# Mutations in a minibinder against a Demequina antitoxin

A proline in a target loop lies amid the site considered here, between a glutamate-rich strand surface and a patch bearing asparagine and histidine. The target is a type II toxin-antitoxin system prevent-host-death family antitoxin from Demequina, possibly a single domain of it, and the binder has 78 residues. Every structure and effect described is a computed prediction, with no input from binding measurements.

Target sequence: MTATSDYPSMADARASLAAVLDAAAAGGAVTIGRRGRPASAVVGAEQLRAFLARSVPSRAQVLVEDDGFVLLLEGSPFVSEGETLDDAVTEMILALREYAEDWVDHLHAASNHEQSWGLVNLVRLSDDGQLAGWLTA

Starting binder: MKRLPLKFRREGNKFFVETKSPKALYKIAKFFQKIWMRFDVEPSVTPDGELIITIKALDEEALEFLKEVFEELKKIYQ

Folding the sequences together gives this model.
Amino acid sequence: MTATSDYPSMADARASLAAVLDAAAAGGAVTIGRRGRPASAVVGAEQLRAFLARSVPSRAQVLVEDDGFVLLLEGSPFVSEGETLDDAVTEMILALREYAEDWVDHLHAASNHEQSWGLVNLVRLSDDGQLAGWLTA
Amino acid sequence: MKRLPLKFRREGNKFFVETKSPKALYKIAKFFQKIWMRFDVEPSVTPDGELIITIKALDEEALEFLKEVFEELKKIYQ
Repeated sequence: MTATSDYPSMADARASLAAVLDAAAAGGAVTIGRRGRPASAVVGAEQLRAFLARSVPSRAQVLVEDDGFVLLLEGSPFVSEGETLDDAVTEMILALREYAEDWVDHLHAASNHEQSWGLVNLVRLSDDGQLAGWLTA
Repeated sequence: MKRLPLKFRREGNKFFVETKSPKALYKIAKFFQKIWMRFDVEPSVTPDGELIITIKALDEEALEFLKEVFEELKKIYQ
């Protein structure tokens, strides 16, 4: 039995959906219960994204060879390449988005990928500019 | 003779590819990104600037596949 939810059921939350969204936008984590299921939390999307961006460092390293760039995220399986750094960043963003889609689809069930929740949700909550900033920070 | 930037090493179910070539690292990592259910793939950089990709097979079928892949890579790059 988890703590009492702000909205103990889906029906309660649906009846007050605007209030749920307003409270989340104000910075609250609004909990919604479901019988026989873990509770869920509704939070502001940008607030969650910003927290994840601080909590999940890219650890990006830029490597140069001849006339090209390779971008490597140390400690994670992501590597990209490009003729310019911007090209390598673009490929990395595409790879991250493909991974996030695969994770939601099926990889979250694999034991070697379950810890990627933070990265995946950062990617899903970010636009390309925000991801580029996160990679180059 | 072509300059091959790769050194191969194995410790049980872990395989290591060491290189100073970022492009070689990219090719290897990219191949494994499509089949991550069966492998842990971890690229890294040592303090000396050496690039290492560690590939751990997660079951026996993956291990046998990885052995075959490494033999092919050795033929090409050693």

Each candidate is made from, and compared with, the best design so far, called the reference. Residues named below with numbers up to 58 belong to the binder, and those from 61 upward to the target.

## Y26H

Tyr26, in the binder's first helix, lies against target Val79, Ser80 and Glu81, and both touches and hydrogen-bonds to Glu91. With histidine here, predicted binding is reduced. His26 still meets the target strand but hydrogen-bonds to Glu81 and loses Glu91 altogether. The smaller ring probably cannot span the distance from strand to helix.

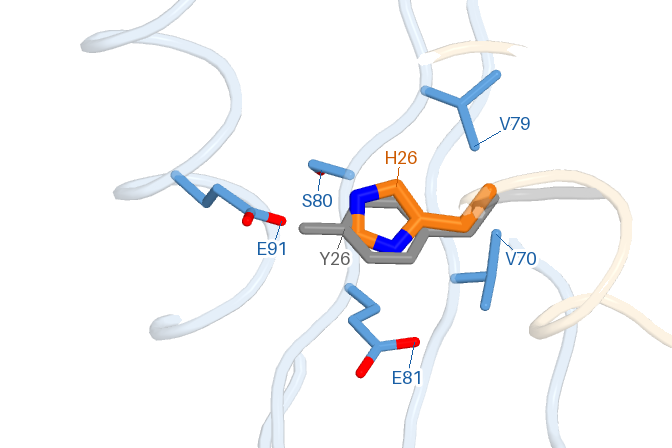
Y26H with target Val70, Val79, Ser80, Glu81 and Glu91; in close-ups the old side chain is gray, the new one orange and target residues blue. Here and below, any dashes link polar atoms that lie close in one sampled model; a bond that most other predictions lack is treated as absent in the text.

## F39Y

Phe39, in the binder's third strand, hydrogen-bonds to target Asn112 through its backbone. The tyrosine candidate ranks about level with the reference. Tyr39 only grazes Asn112, which suggests that neither the added hydroxyl nor this particular backbone bond matters much.

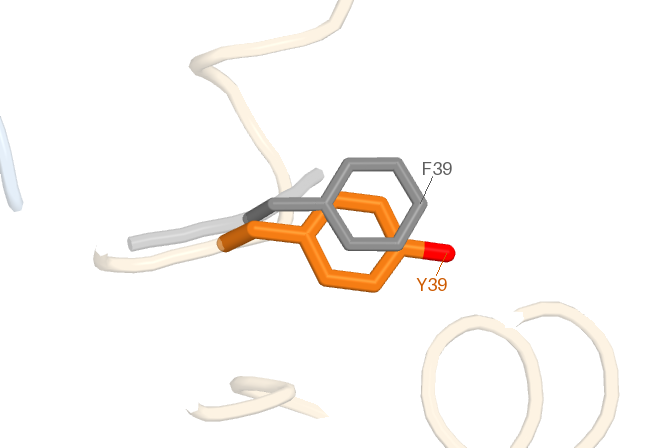
F39Y, with no target residue near enough to be drawn.

## K34Y/D40L

Helix residue Lys34 has no persistent target contact, while strand residue Asp40 hydrogen-bonds to target Asn112. The pair of mutations is predicted to be tolerated, without gain. Tyr34 also stays clear of the target, and Leu40 rests against Asn112, so nonpolar contact may compensate for the lost hydrogen bond.

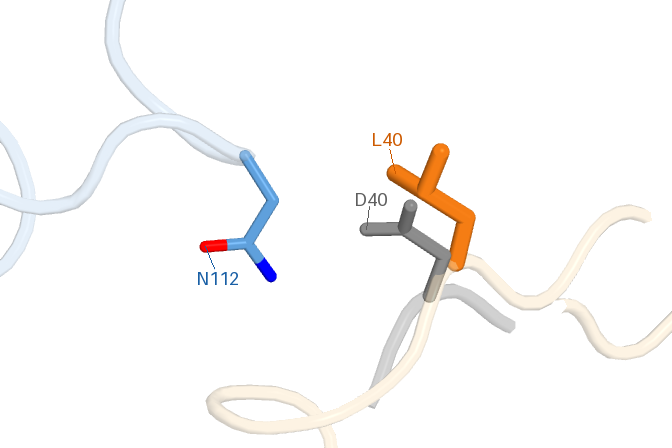
D40L beside target Asn112.

## Y26K/W36F

Tyr26 bridges the target's Val79–Glu81 strand and Glu91. Trp36, in a binder loop, contacts target Pro77, Phe78, Tyr99 and His113, with backbone hydrogen bonds to Asn112 and His113. Together these mutations are predicted to be severely damaging. The complex cannot be modelled with confidence, so no new contacts can be assigned. Lysine suits the nearby glutamates in charge but lacks tyrosine's flat packing surface; that is a plausible cause, though the two mutations are not separated here.

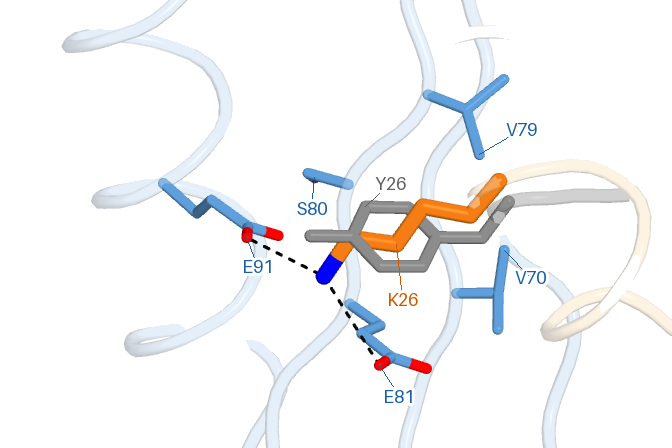
Y26K with target Val70, Val79, Ser80, Glu81 and Glu91.

## K23D

Lys23, near the start of the binder helix, forms a salt bridge with target Asp67 and meets Glu65 through packing and a backbone hydrogen bond. Predicted affinity decreases with aspartate. The backbone bond survives, but the salt bridge goes, Asp23 sits near the like charge of Glu81, and binder Ser21 loses its hydrogen bond to Glu65. An acidic side chain is probably repelled by this acidic surface.

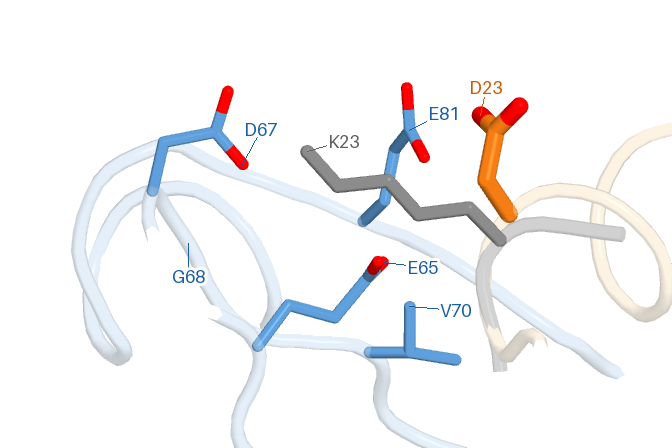
K23D with target Glu65, Asp67, Gly68, Val70 and Glu81.

## K34E/F39Q

Lys34 makes no lasting contact, and Phe39 reaches target Asn112 by a backbone hydrogen bond. Predicted binding is essentially unchanged. Glu34 remains off the interface and Gln39 retains the bond, consistent with position 39 having little need for an aromatic ring.

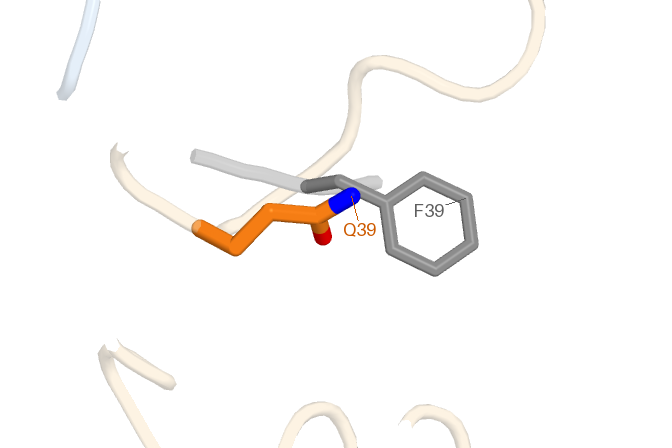
F39Q, with no target residue within drawing range.

## V45T

Val45, further along the binder's third strand, brushes target Leu72 and Glu74. Threonine leaves the ranking about where it was. It has a similar shape and makes only faint contact with those residues and Gln61, so its hydroxyl apparently finds no useful partner. The starting design remains the reference.

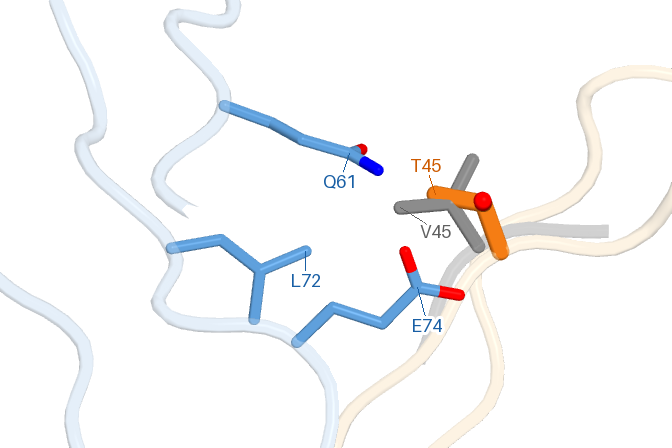
V45T with target Gln61, Leu72 and Glu74.

## K14V/W36L

Lys14, in the binder's second strand, lies away from the target, whereas Trp36 covers target Pro77, Phe78, Tyr99 and His113. This candidate is predicted to improve binding and becomes the reference. Val14 makes no steady contact. Leu36 gives up Phe78 but keeps the other partners and the backbone bonds to Asn112 and His113, while binder Gln33 gains a hydrogen bond to the backbone of target Val79.

A smaller hydrophobic residue may let the binder settle more closely, and valine, which favors strands, may support its fold. Neither mutation is tested alone, so the gain belongs to the pair.

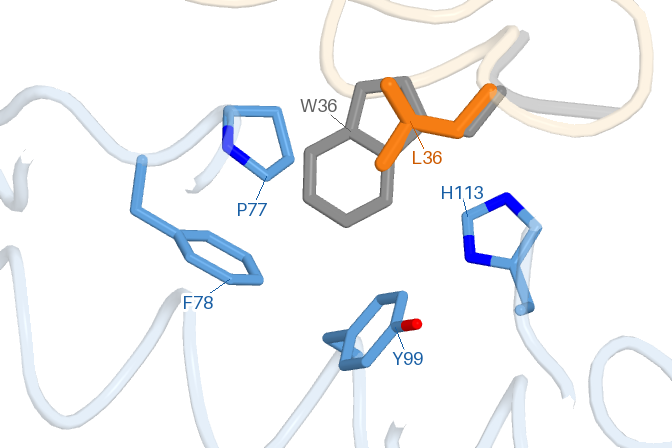
W36L with target Pro77, Phe78, Tyr99 and His113.

## R38L/E42S

Loop residue Arg38 has no regular target partner, and strand residue Glu42 leans on target Gly75. The double mutation is predicted to be neutral. Leu38 stays out of contact and Ser42 barely reaches Gly75 and Ser76, suggesting that the interface depends little on either charged side chain.

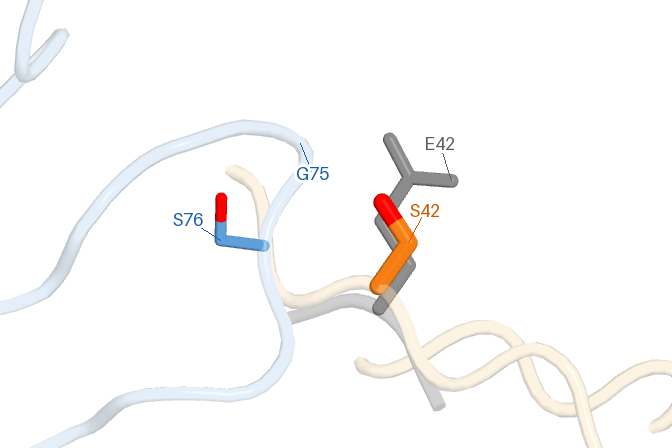
E42S with target Gly75 and Ser76.

## S21R/K34Y

Ser21, just before the binder helix, hydrogen-bonds to target Glu65, and in the current reference Lys34 forms a salt bridge with target Glu98. Predicted affinity holds roughly steady. Arg21 packs and forms a salt bridge with Glu65, Tyr34 has no stable contact, and binder Gln33 loses its bond to Val79. Gains and losses may cancel, or these peripheral charge pairs may simply be worth little.

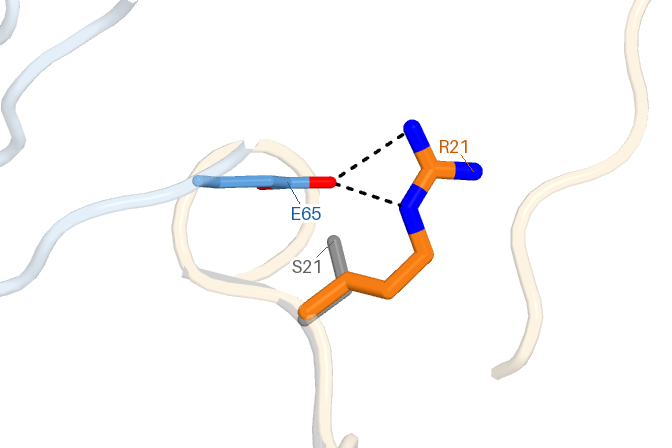
S21R beside target Glu65.

## P43L

Pro43, in the binder's third strand, sits against target Pro77 and Val79. With leucine, predicted affinity increases greatly, and this candidate becomes the reference. Leu43 packs against Leu72 and Pro77, and its backbone hydrogen-bonds to the backbones of Gly75 and Ser76. Elsewhere, binder Val45 gains contact with Leu72, Lys30 with Val79, and Lys23 a salt bridge with Asp66, although Gln33 loses a bond to Pro77.

Proline has no backbone NH to donate, so replacing it probably lets the strand pair more fully with the target loop, while leucine fits the adjoining hydrophobic surface.

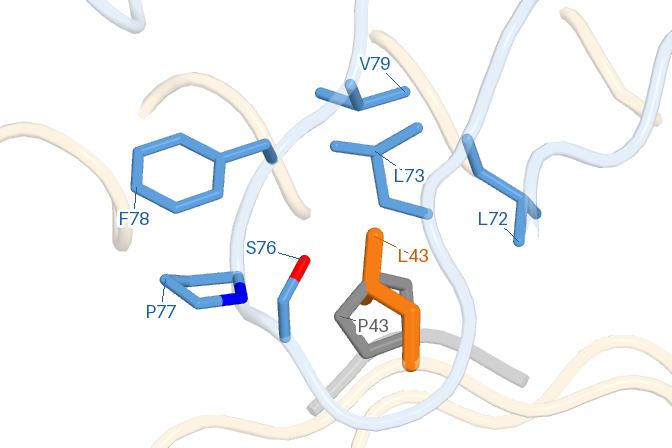
P43L with target Leu72, Leu73, Ser76, Pro77, Phe78 and Val79.

## K30I/V45N

Helix residue Lys30 touches target Val79 and forms a salt bridge with Glu91. Val45 now contacts target Gln61, Leu72 and Glu74, with a backbone hydrogen bond to the last. The candidate ranks alongside the reference. Ile30 keeps only the Val79 contact, Asn45 trades valine's contacts for a hydrogen bond to Gln61, and binder Leu43 picks up Val79. The Glu91 salt bridge appears dispensable, at least in this combination.

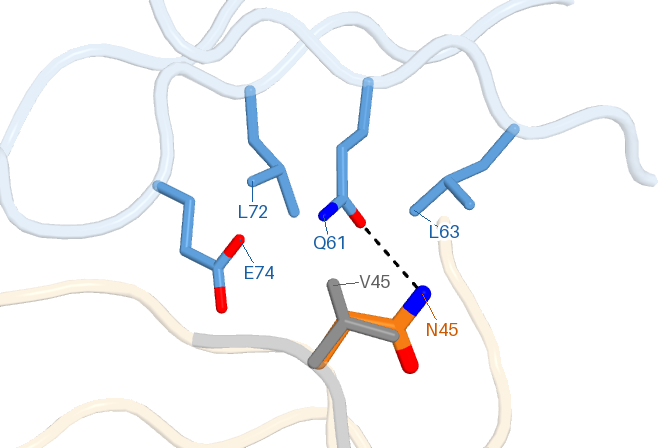
V45N with target Gln61, Leu63, Leu72 and Glu74.

## M37Q/E42K

Loop residue Met37 rests on target Leu107 and Ala110 and hydrogen-bonds through its backbone to Asn112; Glu42 touches target Gly75. No clear change in binding is predicted. Gln37 retains only Leu107, and Lys42 still meets Gly75 despite the reversed charge. Both positions seem to accept a long polar side chain.

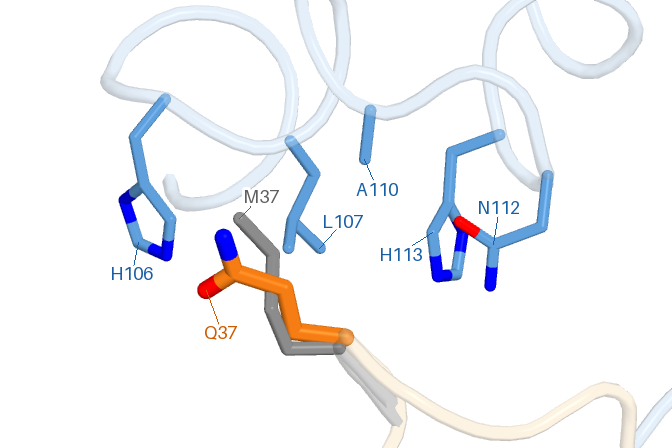
M37Q with target His106, Leu107, Ala110, Asn112 and His113.

## S21A/V45L

Ser21 hydrogen-bonds to target Glu65, while Val45 lies across target Gln61, Leu72 and Glu74. These mutations are predicted to be tolerated but bring no advantage. Ala21 scarcely touches Glu65, Leu45 contacts only Gln61, and binder Lys23 loses its salt bridge with Asp66. The lost interactions probably contribute little individually.

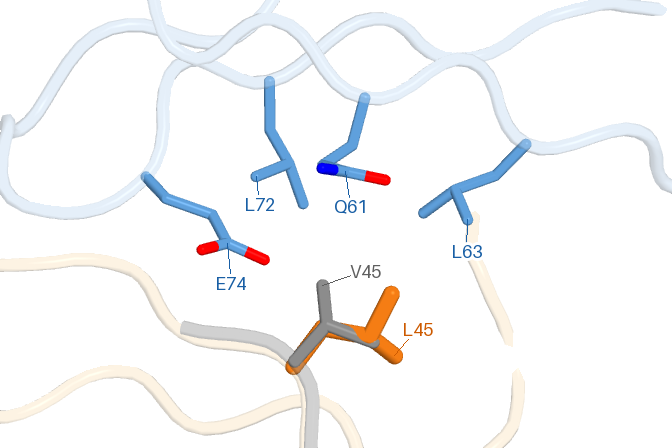
V45L with target Gln61, Leu63, Leu72 and Glu74.

## L43Y

Leu43 nestles against target Leu72 and Pro77, with backbone bonds to Gly75 and Ser76. Tyrosine is predicted to impair binding severely. Tyr43 keeps these interactions and extends its packing to Ser76, Phe78 and Val79. In the binder helix, however, Lys23 loses target Asp66, Tyr26 loses Val70 and Lys30 loses Val79. The bulky, polar-tipped ring may fit poorly and nudge the helix away, so wider local contact need not mean a better interface.

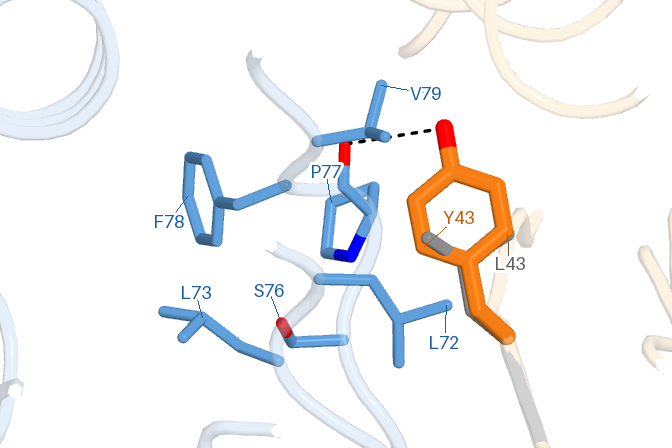
L43Y with target Leu72, Leu73, Ser76, Pro77, Phe78 and Val79.

## L36F/L58P

Leu36 contacts target Pro77, Tyr99 and His113 and makes backbone bonds to Asn112 and His113; Leu58, in another binder loop, touches Asn112. Predicted binding is about the same. Yet neither Phe36 nor Pro58 holds a steady contact, and binder Phe39 loses its bond to Asn112. The contacts do not explain this outcome. Tolerance of Phe36 hints that Y26K drove the earlier Y26K/W36F decline, although the backgrounds differ.

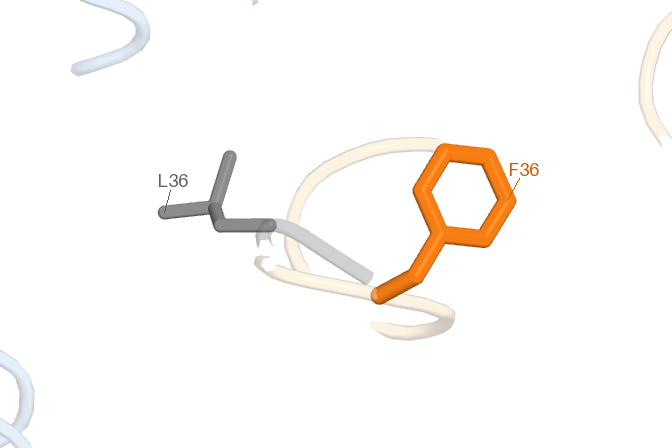
L36F, with the old binder laid onto the new pose and no target residue close enough to be drawn.

## The resulting design

The best design overall is K14V/W36L/P43L, which ranks far higher than the start and has a confidently modelled interface.

Final binder: MKRLPLKFRREGNVFFVETKSPKALYKIAKFFQKILMRFDVELSVTPDGELIITIKALDEEALEFLKEVFEELKKIYQ

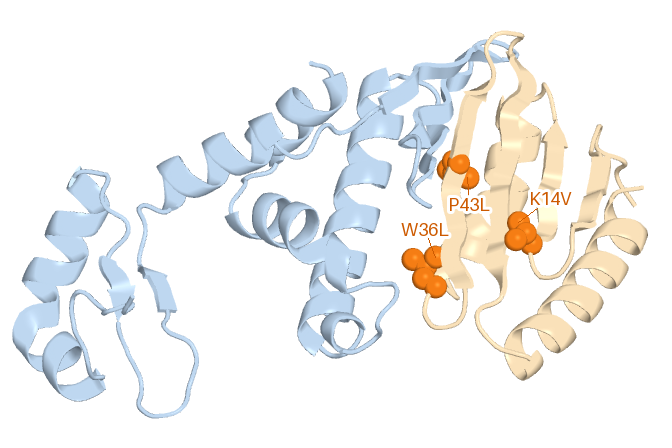
The whole final complex, with the target pale blue, the binder pale orange and side chains that differ from the start as orange spheres.

## What the target asks of a binder

The predictions favor a medium-sized aliphatic residue at binder position 43, packed against target Leu72 and Pro77, with a backbone free to pair with Gly75 and Ser76. Leucine ranks far above both proline and tyrosine. At position 26 they favor tyrosine, which covers the Val79–Glu81 strand and reaches Glu91; histidine ranks lower, and lysine, tried only with W36F, far lower. At position 23, facing the acidic Glu65–Asp67 stretch, lysine is preferred to aspartate.

Leucine at 36, against target Pro77, Tyr99 and His113, is favored together with Val14, though the need for this contact is uncertain. Binder Pro22, Ala29, Gln33, Val41 and Leu51 also line the interface but are not varied. Positions 21, 30, 34, 37–40, 42, 45 and 58 accept the substitutions tried, mostly in pairs, without predicted gain. The features the predictions most clearly argue against are proline or a bulky ring at 43, loss of the tyrosine at 26 and negative charge at 23.